# Side-chain substitutions in a minibinder against a bacterial NAD(P)-binding domain

The target, a bacterial NAD(P)-binding domain-containing protein: MNSIGIIGAGNIGRAFATALGRNNIRSTLSNSRGPESLRDLVAGLGPSIEAGTREEAASKDIVFVAVNWSKLPAALNGLPDFGGRIVIDVNNPI

The starting design, a 64-residue minibinder: MIEQIEEILIRNSDEVREAIERLEFTIRQYRREAEEAGEDVKMVALLSQNPDGSLLIRLYRIRN

The two are predicted to dock like this:
Amino acid sequence: MNSIGIIGAGNIGRAFATALGRNNIRSTLSNSRGPESLRDLVAGLGPSIEAGTREEAASKDIVFVAVNWSKLPAALNGLPDFGGRIVIDVNNPI
Amino acid sequence: MIEQIEEILIRNSDEVREAIERLEFTIRQYRREAEEAGEDVKMVALLSQNPDGSLLIRLYRIRN
């Protein structure tokens, strides 16, 4: 299993991380506030889910972006591989 | 360049491992192709949630 990172710990990110934890699949969950803000959340999701920085999550083999479209630019801002290149609306293909 | 490669629906938590295994297979194939062509490629999966609570994965390829 490749390493997994998750950018965003709102409702979507939590739902996905919960499913991963139930299946004992390792992943790094991150948000804009930092891993300390996620300590209690990941403690409840099982040992396979850990908190990390956005940079740590973005460095994994598979990176899941778990934010509403409207928050996508802010969630990816400053990340080396995503910043300006992921501004495209997922409802506007190309 | 950003291109959508695949969509995978996760209807409940029991489907998550299979969905990830499918993604890993797809990612491995595209990374192999990029390596053979000498290209640098990044893959990212966008998550969204449908009104019924199911999760949708959209896999994108990003080429330099």

The site centred on a target helix bearing A15, F16, A19 and N23 and a target strand running from I62 to V65. The binder's helix lay against the former. Its second strand paired with the latter through backbone hydrogen bonds from A45 and L47, while binder L23, L47 and I57 gathered around target F64.

All structures and binding effects described here came from computation, not measurement. Each trial was compared with the working design, the best one up to that point.

## Trial 1: I10N+Q49N

Binder I10 grazed target F16, and Q49 lightly touched target I12 and A15. Against the starting design, the pair was computed to be strongly negative for binding. No reliable pose emerged. Asparagine may have suited these nonpolar neighbours poorly, but neither substitution was tested alone.

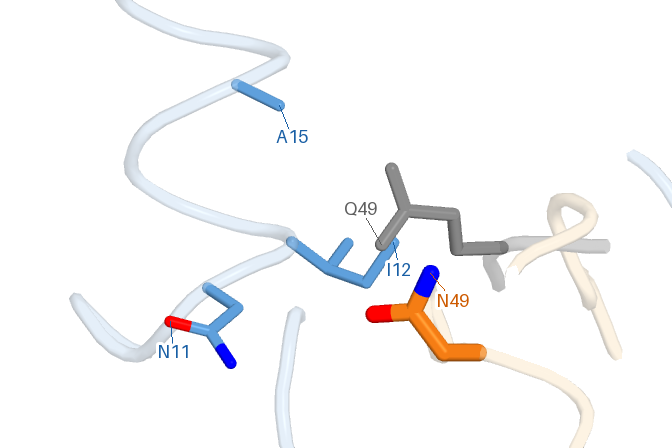
Q49N beside target N11, I12 and A15, with the old side chain in gray, the new one in orange and target residues in blue. The close-ups each come from a single predicted structure, whose polar contacts are dashed; only those that persist from model to model count as bonds in the text.

## Trial 2: R17M+V44M

Binder R17 hydrogen-bonded to the backbone of target N23 and leaned on I25, while V44 rested on target F82. The predicted interaction was essentially unaffected, and the pair was not kept. M17 traded the hydrogen bond for packing on target M1, and M44 moved to target I86. New packing may have offset the losses, which included contacts elsewhere on the binder's helix.

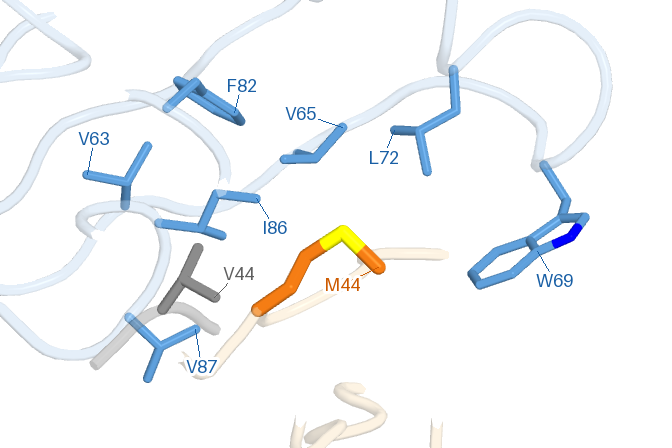
V44M among target V63, V65, F82 and I86.

## Trial 3: L47Q+R58K

Binder L47 packed against target F16, F64 and A66 and bonded to the backbone of V65; R58 had no lasting contact. These substitutions greatly loosened the modelled grip. Q47 retained only target A66, and although K58 formed a salt bridge with target D89, the binder's helix lost contacts. A polar amide probably could not replace leucine between aromatic rings.

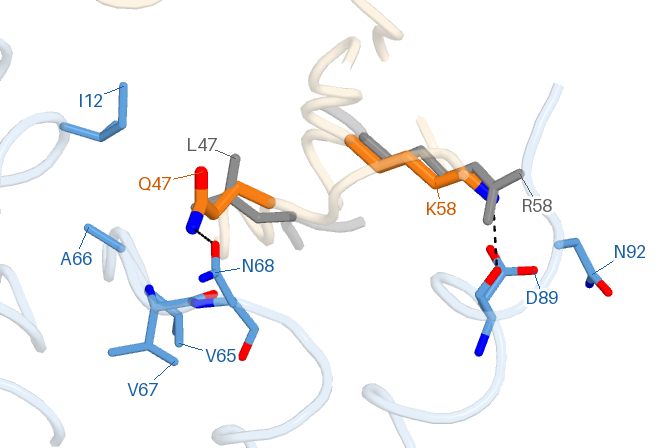
L47Q+R58K near target V65, A66 and D89, with the old binder laid onto the new pose.

## Trial 4: L23M+L47Q

Binder L23 and L47 both pressed on target F64, with L47 also reaching F16 and A66. The computed effect on binding was heavily negative, and the variant had no dependable pose. Glutamine at 47 had now fared badly with different partners, making it the likelier cause.

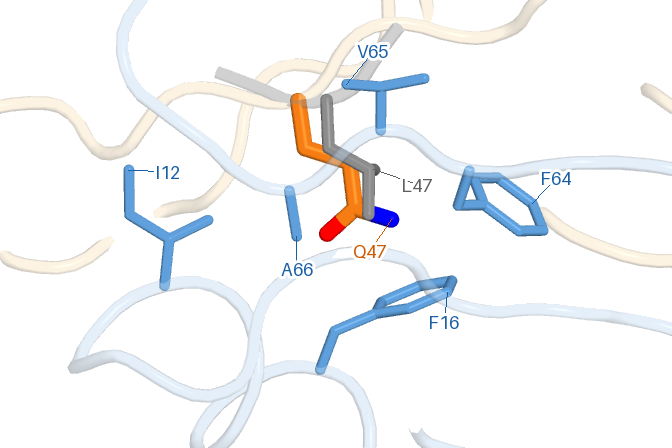
L47Q near target F16, F64 and A66.

## Trial 5: V16K+I57V

Binder V16 sat against target F16, A19 and N23, and I57 against target F64. The predicted interaction suffered severely, with no credible placement of the binder. Lysine plausibly brought excess length and charge into a snug spot, while valine may have fallen short of the ring.

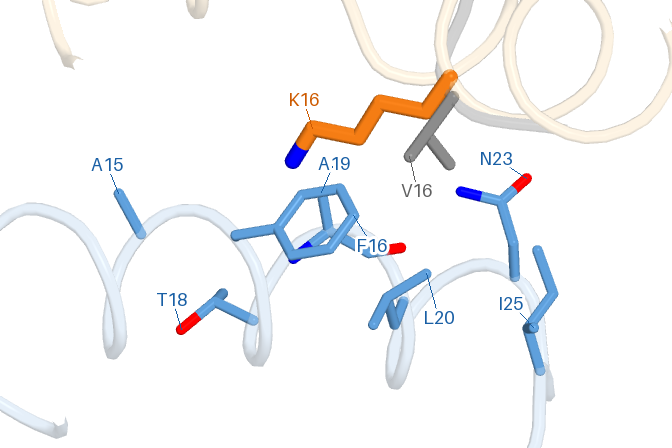
V16K near target F16, A19 and N23, with the variant laid onto the earlier design's pose.

## Trial 6: V44W+Q49W

Binder V44 contacted target F82, and Q49 skimmed target I12 and A15. With both changed to tryptophan, the modelled grip loosened. Yet W44 spread across target I7, A58, V63, V65 and F82, and W49 packed on target I12 and A15. The bulky rings may have shifted the binder, since its V16 left target F16 and N23 for L20. Added contact did not guarantee a better fit.

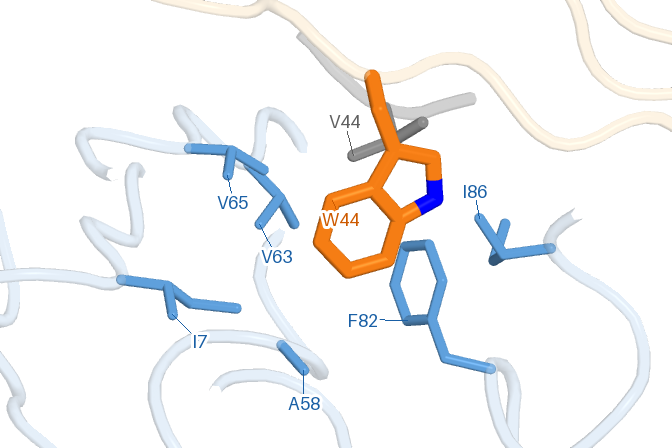
V44W among target I7, A58, V63, V65 and F82.

## Trial 7: I20W+L47R

Binder I20 lay on target M1 and I4, and L47 between target F16 and F64. The calculation came out sharply negative for binding and gave no trustworthy pose. Burying arginine's charge among aromatic rings was probably costly, and tryptophan may have crowded the helix contact.

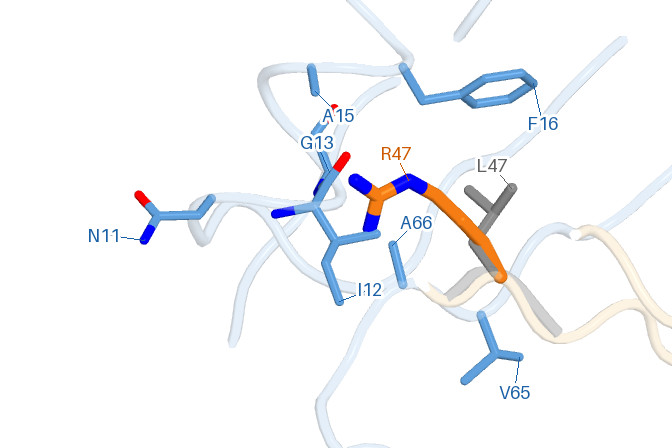
L47R near target I12, F16 and A66, with the variant laid onto the earlier design's pose.

## Trial 8: R11P+Q49L

Binder R11, in a loop, made no steady contact, and Q49 only brushed target I12 and A15. The predicted interaction benefited, and this variant became the working design. L49 packed against target N11, I12 and A15, suggesting that a medium-sized hydrophobic side chain suited the patch. P11 stayed clear of the target but may have stiffened its loop, so the credit could not be divided.

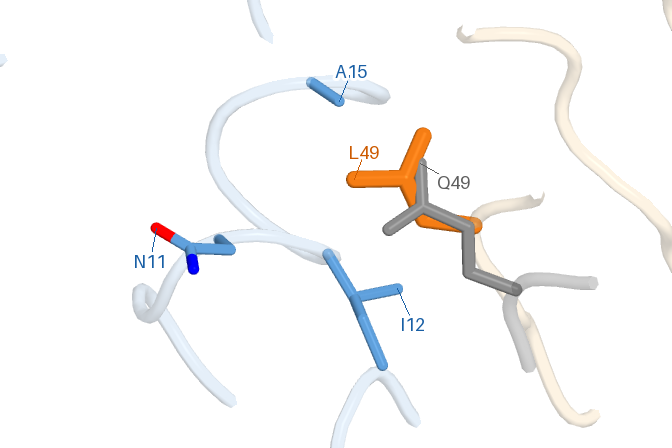
Q49L beside target N11, I12 and A15.

## Trial 9: R31Q+L47M

In the new working design, binder R31 just reached target D61, while L47 still met target F16, F64 and A66. Changing both loosened the computed grip considerably. Q31 grazed target R85, and M47 kept all of leucine's contacts while adding target I12. The contacts did not explain so large a drop; leucine's branched shape or arginine's charge may have mattered.

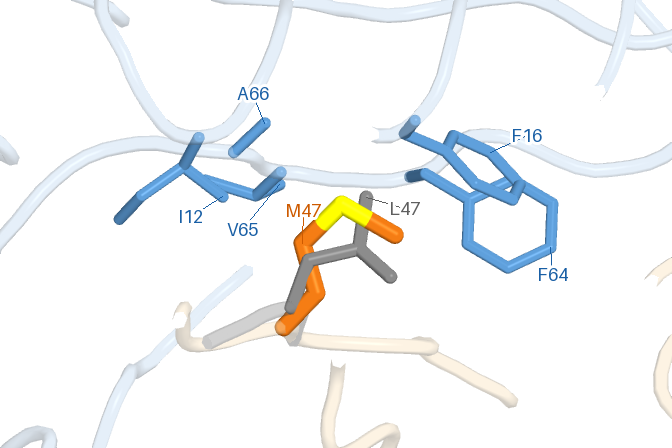
L47M among target I12, F16, F64 and A66.

## Trial 10: I2V+A45P

Binder I2 packed on target I88, while A45 touched target F64 and bonded to the backbone of V65. The pair was computed to be positive for binding and joined R11P+Q49L in the working design. V2 only skimmed target I88, whereas P45 kept alanine's contacts and added packing on target V63.

Proline lacks a backbone NH and often disrupts strands. Here, however, A45 had already lost its starting hydrogen bond to target V63, so the ring may have added packing and rigidity at little cost.

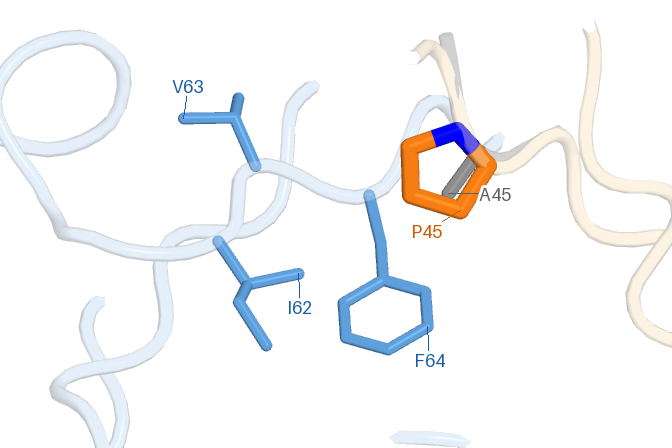
A45P against target I62, V63 and F64.

## Trial 11: L55M+I62R

Binder L55 covered target A15 and F16, and binder I62 grazed target V87 and I88. The modelled interaction suffered, so the working design stood. M55 retained leucine's partners, but R62 found none, and binder Y60 lost target W69. Arginine may have unsettled that end of the strand, though a cost from the more flexible methionine remained possible.

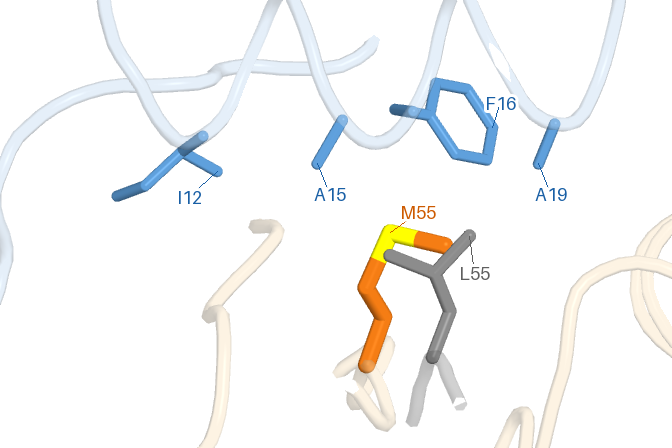
L55M near target I12, A15, F16 and A19.

## Trial 12: I20L+E24L

Binder I20 contacted target M1 and I4, while E24 packed on target N2 and I62 and hydrogen-bonded to the N2 backbone. Leucine at both positions weakened the predicted grip. Binder L20 turned toward target I25 and F64, L24 kept the packing without the hydrogen bond, and V16 lost target F16 and L20. The helix probably sat less well without its original anchors.

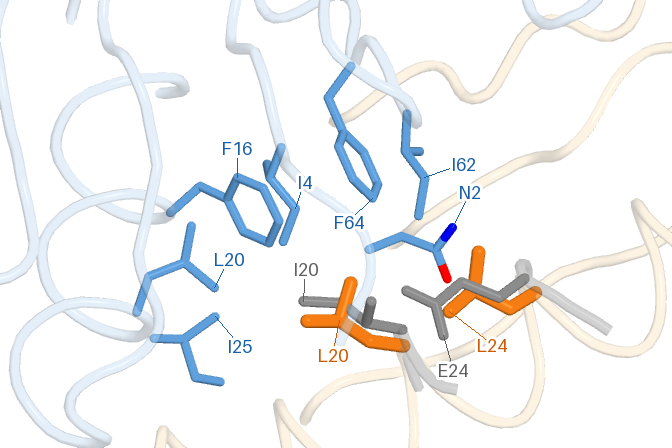
I20L+E24L near target N2, I4, I25, I62 and F64.

## Trial 13: L47W+I62F

Binder L47 nestled against target F16, F64 and A66, and binder I62 lay lightly on target V87 and I88. The computed result was strongly negative for binding, with no convincing pose. Tryptophan was probably too large for leucine's space, although phenylalanine's contribution was unknown.

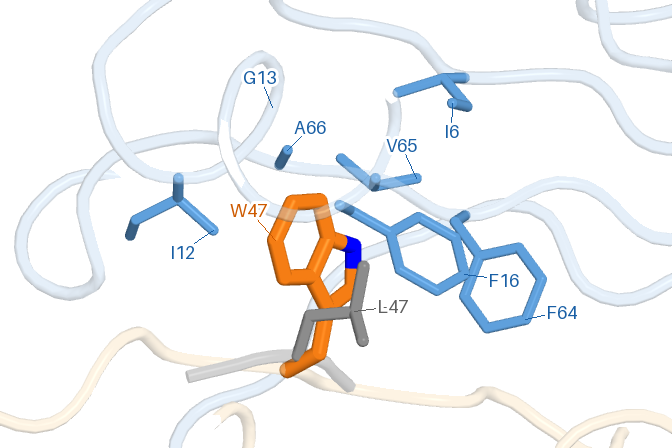
L47W near target I12, F16, F64 and A66.

## Trial 14: V2I+I62V

Binder V2 and I62 both grazed target I88, the latter also touching V87. The predicted interaction was practically unaffected, and the working design stayed as it was. I2 still skimmed target I88, and V62 brushed target I86. Restoring isoleucine at 2 with so little effect hinted that A45P had driven the gain in trial 10, although I62V kept this from being a clean test.

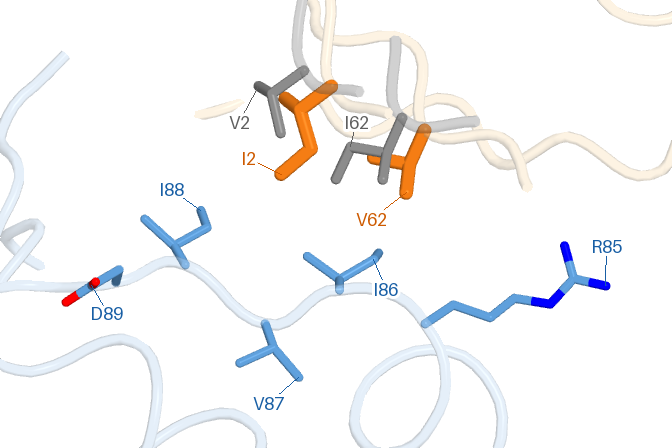
V2I+I62V near target I86, V87 and I88.

## Trial 15: S13L+V16I

Binder S13 touched target A19 and made a backbone hydrogen bond with N23, while V16 fitted against target F16, A19, L20 and N23. Enlarging both loosened the modelled grip markedly. Their contacts survived and L13 added target R22, but binder I20 lost target M1. Extra bulk may have nudged the helix outward, though the contacts hardly accounted for the size of the loss.

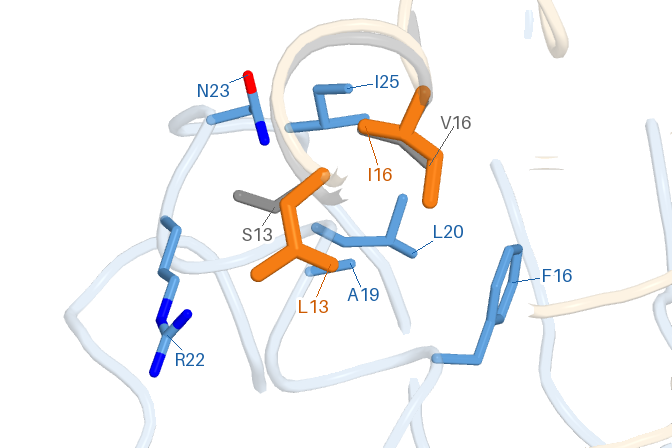
S13L+V16I along target F16, A19, L20, R22 and N23.

## Trial 16: K42P+I57M

Binder K42 rested on target D81, and I57 on target F64. This pair was computed to be very unfavourable for binding. P42 left target D81 and only grazed R85, while M57 stayed on target F64. Losing a positive charge beside aspartate, distorting the strand or giving up isoleucine's shape could each have contributed.

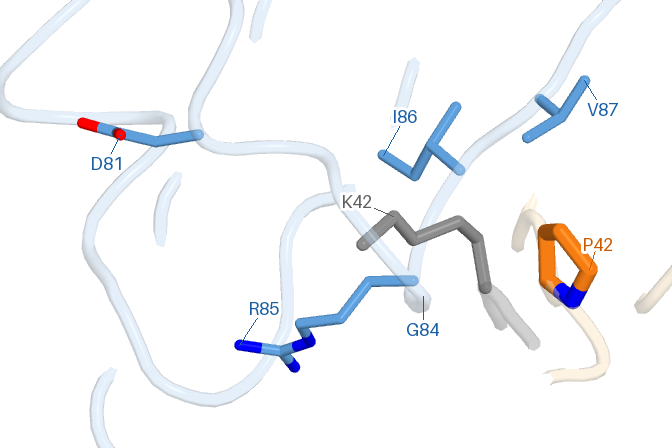
K42P near target D81, R85 and I86.

## Trial 17: I10R+D40V

Binder I10 brushed target F16, and D40, in a loop, had no regular partner. The predicted interaction suffered greatly. Neither new side chain held onto the target. Binder L9 gained target F16, but V16 lost it, and S13 lost target A19 and N23. Together with trial 1, this suggested that I10 helped position the binder's helix despite its slight contact.

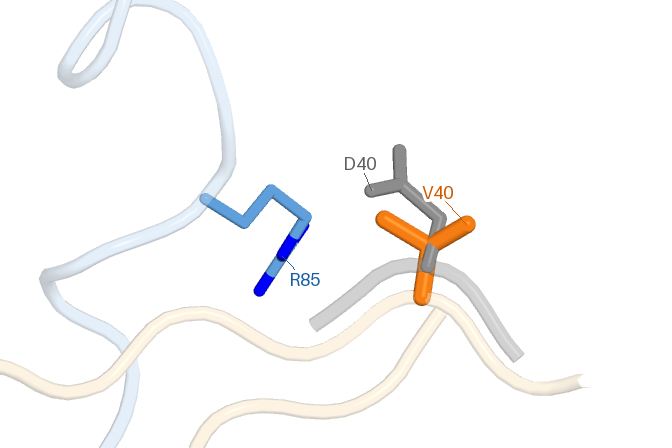
D40V near target R85.

## The final design

The best design overall carried I2V+R11P+A45P+Q49L: MVEQIEEILIPNSDEVREAIERLEFTIRQYRREAEEAGEDVKMVPLLSLNPDGSLLIRLYRIRN

It was predicted to bind far better than the starting design, and its interface was modelled with confidence.

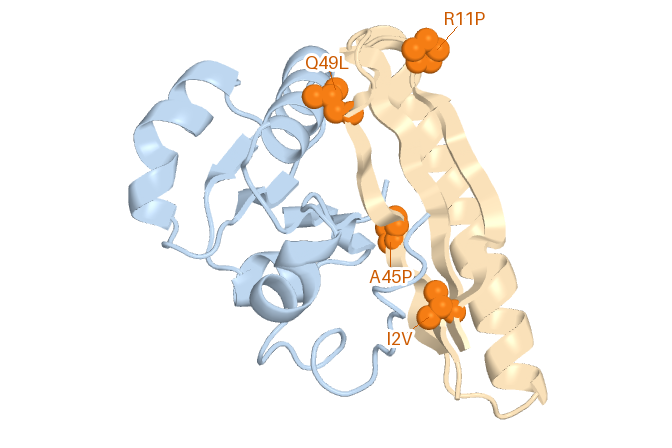
The final complex, with the target in pale blue, the binder in pale orange and side chains that differ from the start as orange spheres.

## What this target wants from a binder

The predictions favoured a closely fitted hydrophobic core around target F16 and F64, built from binder V16, L23, L47, L55 and I57, with strand pairing from binder positions 45 and 47 to target V65. Leucine at 47 looked especially important: every variant with a polar, charged, larger or more flexible replacement fared far worse, though each carried a second substitution.

Beside that core, they favoured leucine at binder 49 against target N11 and A15, and proline at 45 against target V63 and F64. Binder L46 and Y60 supplied packing on target W69. On the binder's helix, the preferred pattern was small side chains at 13 and 16, isoleucine at 20, and glutamate at 24 to reach the backbone of target N2. Binder positions 2, 17 and 44 appeared more tolerant of modest changes.

The predictions argued against charge or extra bulk in the core, polar replacements for binder I10, and probably proline in place of K42 beside target D81. New contacts tended not to pay when the binder's helix lost its seat against target F16, A19 and N23.